# Variants of a helical minibinder against a Pseudomonas winged helix-turn-helix protein

The binder covers a surface of β-strands, neighboring loops and the end of a helix on a winged helix-turn-helix domain-containing protein from Pseudomonas. This surface mixes nonpolar side chains, charged residues and exposed backbone.

Target sequence, possibly one domain of the protein: MNKKKADQTANHNHSPCHSTSAFAQRARILERLREGPADTLSLRCDLSVLMPAPRVLELKQRGFDIETHRISTIDENGTVHHGVALYVLREVAK

Starting binder, 68 residues, meeting the target with two helices: MSLSEKEKKKQLLKEEIEKAEEYEKDFEEDYKEALKYGDEEEKEIRKKQYEFFKKMKEKYIKRLKELQ

Predicted complex (target, then binder):
């Protein structure tokens, strides 16, 4: 029978929670907002949060003071996107 | 880009610059308050928020100039 090294290794590659669970997504969003405002596209692309708006609503319901602003952005192709949600953490809830 | 599209983009940028200036002022005040009364974590968070809007304003001003 072939022998593999998987039995001695760190199993799951100790990457951060790969889960798409709402809990994991909320945690990533909170961590990101401590580094400055983030728009919807950034949350999808950089944090793998497919639907940021519901996750932010859940955070607000849990007592985190997150503001939603509307801005226009210009992408790398010069295309304007209107009404993009920008999230800003106002209070660091405990 | 046609002249009409160029003028529409200039107007959009002017509007977004005005909004960015309002955000910059609001978050600058929050940052100043954090410097007086906040702990180190709050100071850093407010600093990053203020700098974000300042950079957004500067980016759009640069793009407006490029449409000359």
């Amino acid at each position: 029978m072939n022998k593999k090294k998987a039995d001695q290794t760190a199993n799951h590659n100790h990457s951060p929670c790969h889960s798409t669970s709402a809990f994991a997504q909320r945690a990533r969003i909170l961590e990101r907002l401590r580094e400055g405002p983030a728009d919807t596209l950034s949350l999808r692309c950089d944090l793998s949060v497919l639907m940021p708006a519901p996750r932010v609503l859940e955070l607000k319901q849990r007592g985190f003071d997150i503001e939603t602003h509307r801005i226009s952005t210009i992408d790398e192709n010069g295309t304007v996107h209107h009404g993009v949600a920008l999230y800003v953490l106002r209070e660091v809830a405990k | 880009m046609s002249l009409s599209e160029k003028e529409k983009k200039k107007q959009l940028l002017k509007e977004e610059i005005e909004k960015a200036e309002e955000y910059e002022k609001d978050f600058e005040e929050d940052y100043k308050e954090a410097l007086k009364y906040g702990d180190e974590e709050e100071k850093e968070i407010r600093k990053k928020q203020y700098e974000f809007f300042k950079k957004m304003k500067e980016k759009y001003i640069k793009r407006l100039k490029e449409l000359q």

All structures and binding effects here come from computation, not measurement, and may be mistaken. Mutations are always in the binder, and each variant is compared with the parent sequence, the best design so far.

## 1. Tyrosine 23 to methionine

Tyr23, in the first helix, rests against target His69. The variant is predicted to bind far better and becomes the parent sequence. Met23 keeps that contact, while binder Leu12 gains target Ser72 and binder Ile45 gains target Val92. A slimmer, flexible side chain may let both helices settle closer.

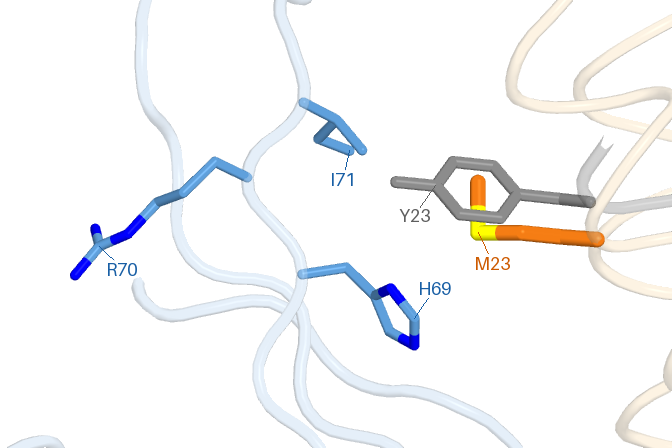
Tyrosine 23 (old side chain, gray) to methionine (new, orange), with target His69, Arg70 and Ile71 (blue). Dashes in these pictures mark polar contacts in a single prediction; the text follows the consensus of the predictions, so the two can differ.

## 2. Lysine 9 to isoleucine, leucine 12 to tryptophan, glutamate 41 to glutamine

In the first helix, Lys9 hydrogen-bonds to the target's Gly78 backbone and Leu12 touches its Ser72 and Val80. Glu41, in the second, forms a salt bridge with target Arg34. Together the mutations are expected to reduce affinity greatly. Trp12 meets target Val80 and His82, but the hydrogen bond and salt bridge disappear, a plausible cost that cannot be assigned to one mutation.

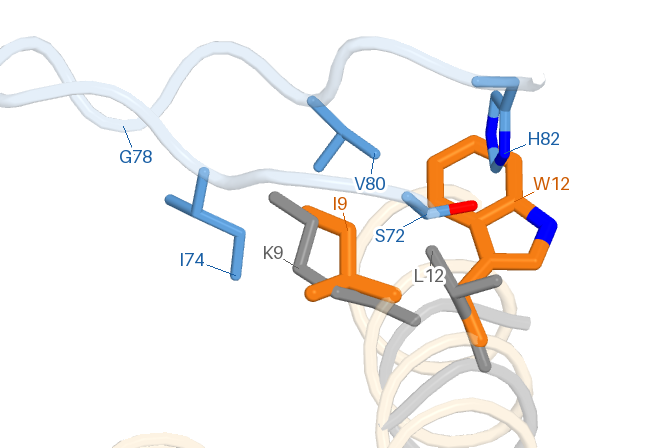
Leucine 12 to tryptophan and lysine 9 to isoleucine, near target Gly78, Val80 and His82.

## 3. Methionine 23 to glutamate, aspartate 39 to serine, tyrosine 60 to phenylalanine

Met23 touches target His69, loop residue Asp39 pairs with target Lys94, and second-helix Tyr60 hydrogen-bonds to the target's Ser72 backbone. By the model, this variant is much less likely to bind. Glu23 hydrogen-bonds to His69, Ser39 loses the salt bridge, and Phe60 lies against target Ser72 and Ile74. The missing tyrosine hydroxyl is one possible cause among several.

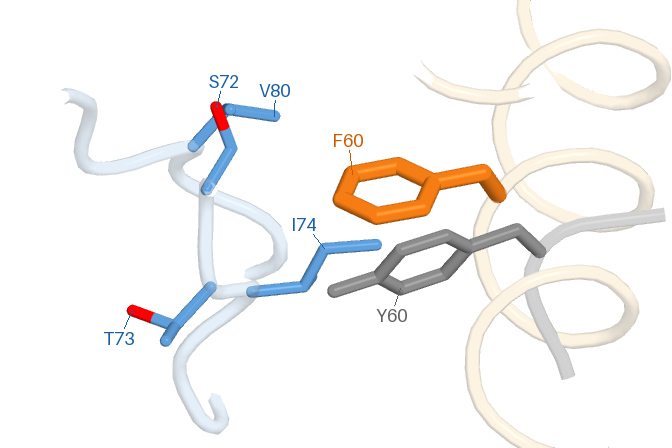
Tyrosine 60 to phenylalanine, near target Ser72 and Ile74.

## 4. Leucine 13 to phenylalanine

Leu13, in the first helix, contacts target Ile74. Predicted binding is about the same, so the parent sequence stays. Phe13 also meets Ile74, suggesting that either nonpolar side chain serves.

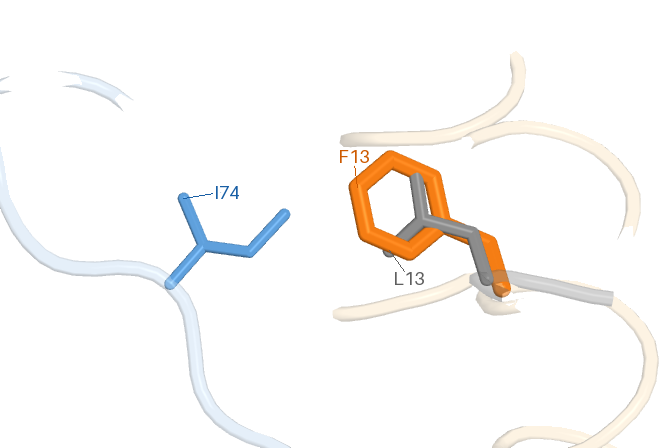
Leucine 13 to phenylalanine, beside target Ile74.

## 5. Glutamate 42 to serine

Glu42, in the second helix, leans on target Val92. The mutation is expected to reduce affinity. Ser42 has no lasting target contact, probably because it is too short to reach.

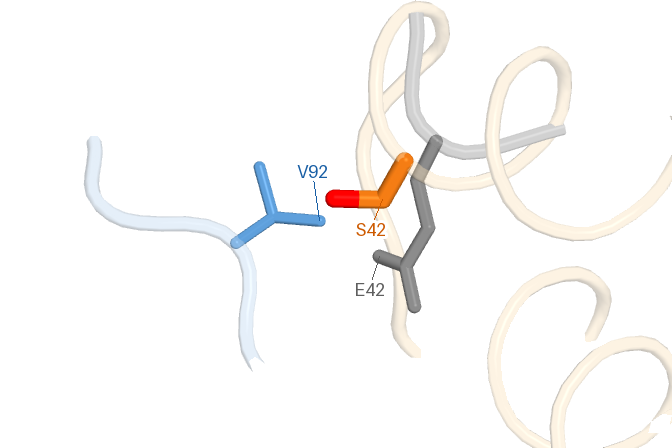
Glutamate 42 to serine, beside target Val92.

## 6. Aspartate 39 to asparagine, glutamate 41 to tryptophan, lysine 48 to serine

Asp39, Glu41 and Lys48 form salt bridges with target Lys94, Arg34 and Glu35, respectively. Far worse binding is predicted. Asn39 and Trp41 find no stable partner, and Ser48 hydrogen-bonds to the Glu35 backbone instead. The combined loss of charge pairing is the likely reason.

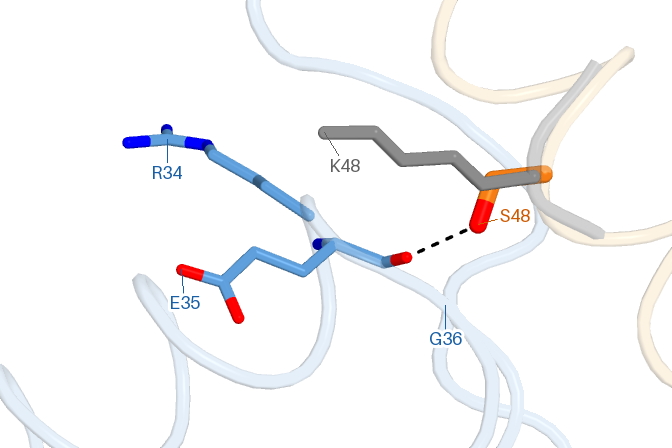
Lysine 48 to serine, with target Arg34, Glu35 and Gly36.

## 7. Phenylalanine 27 to glutamine

Phe27, in the first helix, covers target Val88 and Arg90. The model makes this variant much less likely to bind. Gln27 only grazes them, and binder Lys19 loses its hydrogen bond to the target's Arg70 backbone. A polar amide appears to be a poor substitute for the ring's broad nonpolar face.

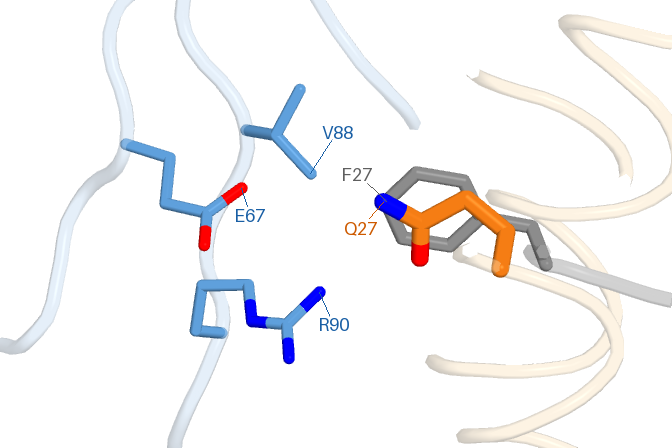
Phenylalanine 27 to glutamine, near target Val88 and Arg90.

## 8. Isoleucine 45 to valine

Ile45, in the second helix, touches target Arg34 and Val92. The variant is predicted to bind worse. Valine, one carbon smaller, keeps only Arg34, so the reach to Val92 probably matters.

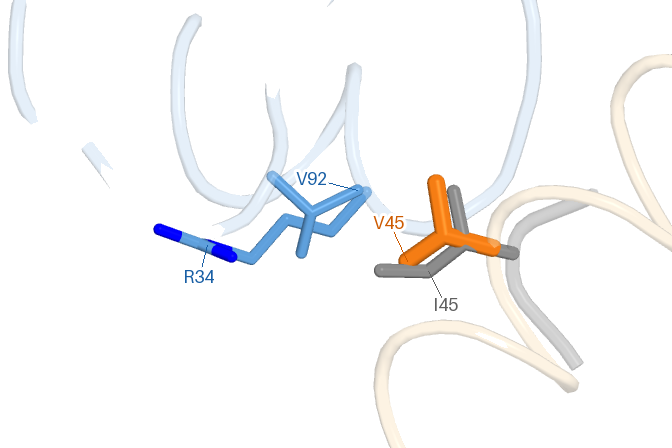
Isoleucine 45 to valine, with target Arg34 and Val92.

## 9. Arginine 63 to glutamine

Arg63, late in the second helix, lies against target Ile74 and hydrogen-bonds to its backbone. The mutation is expected to enhance affinity and joins the parent sequence. Gln63 keeps the hydrogen bond without the packing, and binder Leu12 loses target Val80. These contacts do not explain the gain.

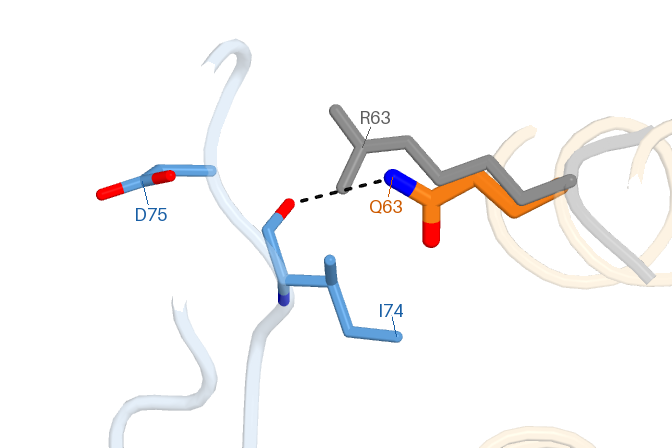
Arginine 63 to glutamine, near target Ile74 and Asp75.

## 10. Lysine 9 to glutamate, glutamate 16 to leucine, arginine 46 to tyrosine

Lys9, Glu16 and Arg46 hydrogen-bond to the target backbone at Gly78, Ser72 and Arg90, respectively. Binding is far less likely, by the model. The binder cannot be placed reliably, so its new contacts are unknown. Removing backbone anchors from both helices may be responsible.

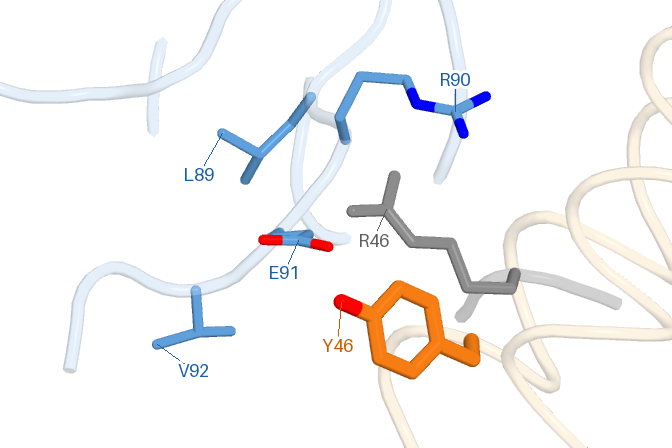
Arginine 46 to tyrosine, with target Leu89 through Val92.

## 11. Aspartate 30 to isoleucine, arginine 46 to phenylalanine, tyrosine 60 to valine

First-helix Asp30 forms a salt bridge with target Arg90, while Arg46 and Tyr60 bond to the target backbone at Arg90 and Ser72. A large reduction in affinity is expected. Ile30 rests on Arg90, Phe46 hardly reaches it, and Val60 has no steady partner. Binder Lys19 also loses its backbone bond. The lost hydrogen bonds are likely contributors, though none is isolated here.

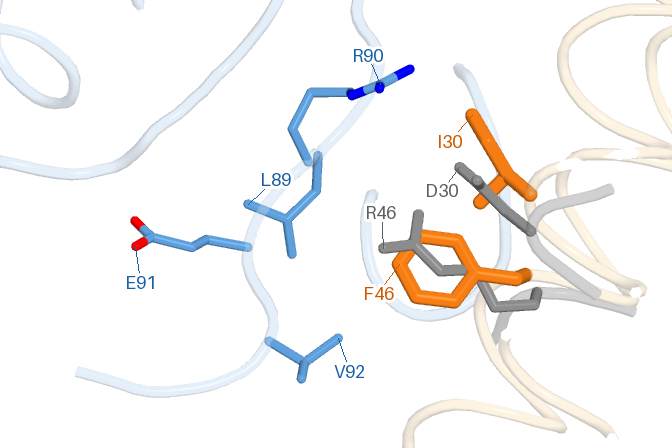
Arginine 46 to phenylalanine and aspartate 30 to isoleucine, near target Arg90 and Val92.

## 12. Glutamate 16 to leucine

Glu16, in the first helix, lies along target Ile71 and Ser72 and hydrogen-bonds to the Ser72 backbone. This variant is predicted to bind far worse. Leu16 touches target Ser72 and Ile74, and the contacts of binder Lys9 and Leu12 shift. Nonpolar contact apparently cannot replace the hydrogen bond.

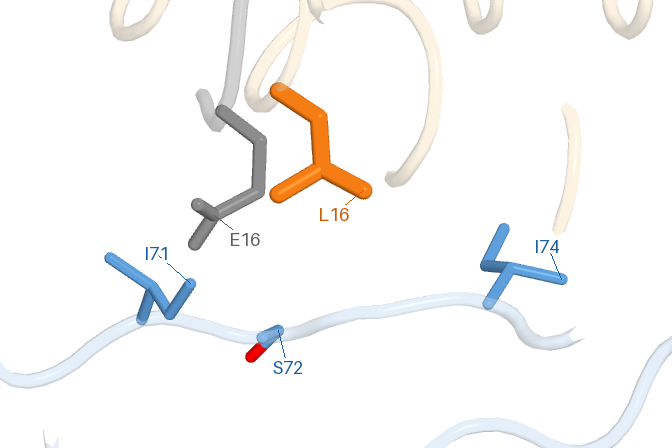
Glutamate 16 to leucine, with target Ile71, Ser72 and Ile74.

## 13. Methionine 23 to leucine, glutamate 42 to tryptophan, methionine 56 to phenylalanine

Met23 contacts target His69, while in this parent Glu42 and Met56 only brush target Val92 and Ile71. The combination is expected to reduce affinity. Leu23 keeps His69, Trp42 spreads over target Leu89 through Val92, and Phe56 meets Ile71. Binder Ile45 loses Val92, so added bulk may displace useful packing.

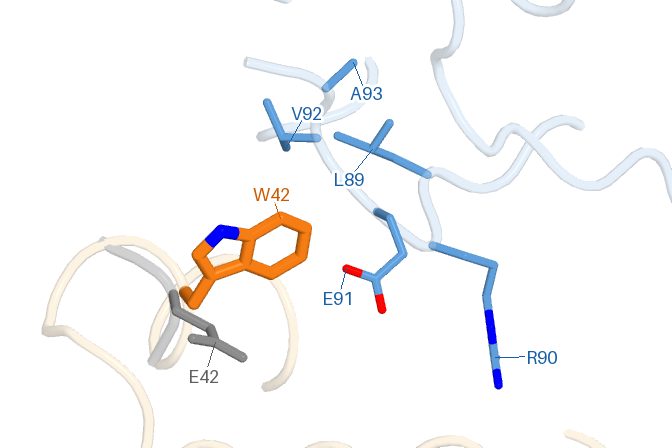
Glutamate 42 to tryptophan, with target Leu89 through Ala93.

## 14. Aspartate 30 to isoleucine

Asp30 pairs with target Arg90. Expected affinity is essentially unchanged, and the parent sequence stays. Ile30 skims Arg90, binder Phe27 loses its Arg90 contact, and binder Gln63 loses its backbone bond. This salt bridge seems dispensable, which points to positions 46 and 60 in variant 11.

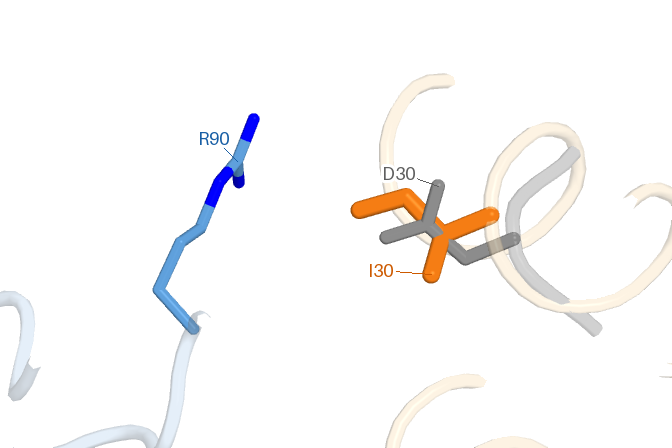
Aspartate 30 to isoleucine, beside target Arg90.

## 15. Lysine 19 to asparagine

Lys19, in the first helix, hydrogen-bonds to the target's Arg70 backbone. By the model, the variant is less likely to bind. Asn19 makes only glancing contact with target Arg70 and Ile71, and is probably too short to form the bond.

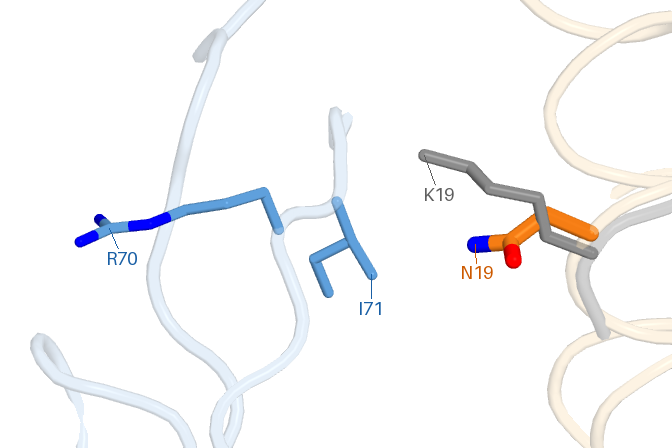
Lysine 19 to asparagine, near target Arg70 and Ile71.

## 16. Leucine 12 to isoleucine

Leu12 sits against target Ser72. Predicted binding holds about level, and the mutation is not kept. Ile12 contacts target Val80 and His82 instead, apparently an even trade.

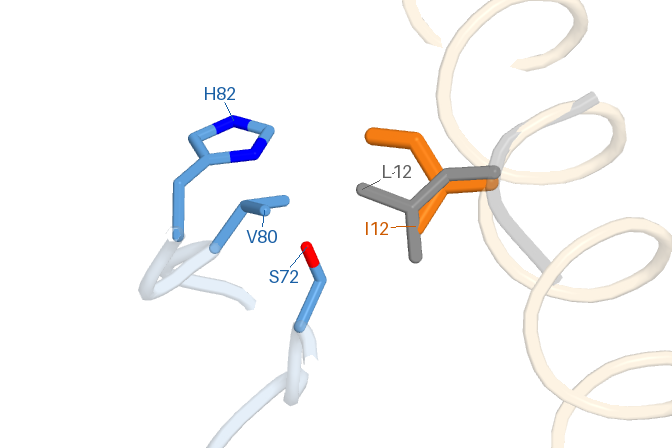
Leucine 12 to isoleucine, with target Ser72, Val80 and His82.

## 17. Aspartate 30 to isoleucine, tyrosine 37 to asparagine, aspartate 39 to serine

Asp30 pairs with target Arg90. Tyr37, at the end of the first helix, and loop residue Asp39 have no persistent target contact in this parent. The variant is predicted to bind better and becomes the parent sequence. Ile30 grazes Arg90, binder Phe27 loses that residue, and Asn37 and Ser39 find no steady partner. The contacts do not explain the gain. Since Ile30 alone is neutral, the other mutations or the combination presumably account for it.

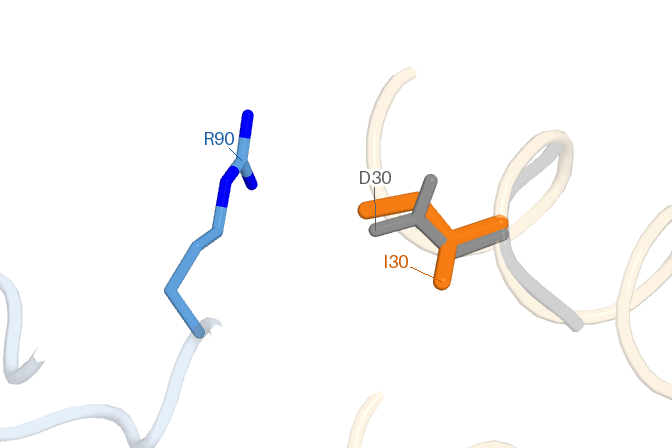
Aspartate 30 to isoleucine, with target Arg90.

## The best design and what the target favors

Variant 17 is the best overall, carrying Met23, Ile30, Asn37, Ser39 and Gln63. It is predicted to bind far better than the start, with a confidently modelled interface.

Final sequence: MSLSEKEKKKQLLKEEIEKAEEMEKDFEEIYKEALKNGSEEEKEIRKKQYEFFKKMKEKYIKQLKELQ

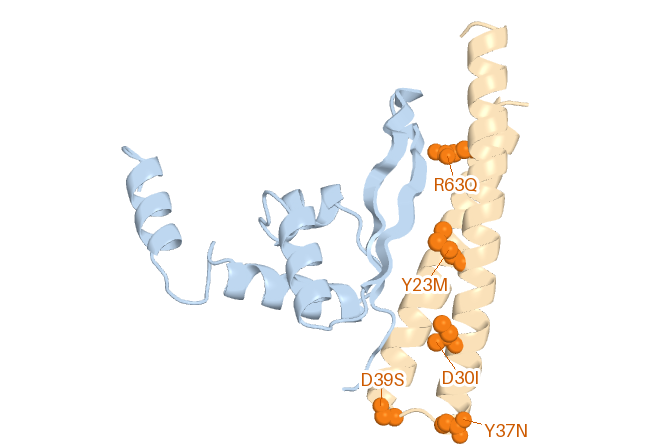
The final complex, with the target pale blue, the binder pale orange and side chains that differ from the start as orange spheres.

The predictions favor long polar side chains that reach the target's exposed backbone. Single mutations support binder Glu16 at target Ser72 and binder Lys19 at target Arg70, and favor glutamine over arginine at position 63, beside target Ile74. Binder Lys9, Arg46 and Tyr60 make similar bonds, but their support comes only from combined mutations. The same holds for the salt bridges from binder Glu41 and Lys48 to target Arg34 and Glu35.

They also favor well-fitted nonpolar side chains: methionine at 23 against target His69, phenylalanine at 27 over target Val88, and isoleucine at 45 reaching target Val92. Binder Phe52 and Phe53 cover target Pro37 and Leu86, and binder Gln49 bonds to the target's Leu89 backbone, though no variant tests these. Binder positions 12, 13 and 30 tolerate the single nonpolar swaps tried.

The predictions argue against shortening binder residues 19, 42 or 45, exchanging the ring at 27 for an amide, or replacing backbone-bonding side chains with nonpolar ones.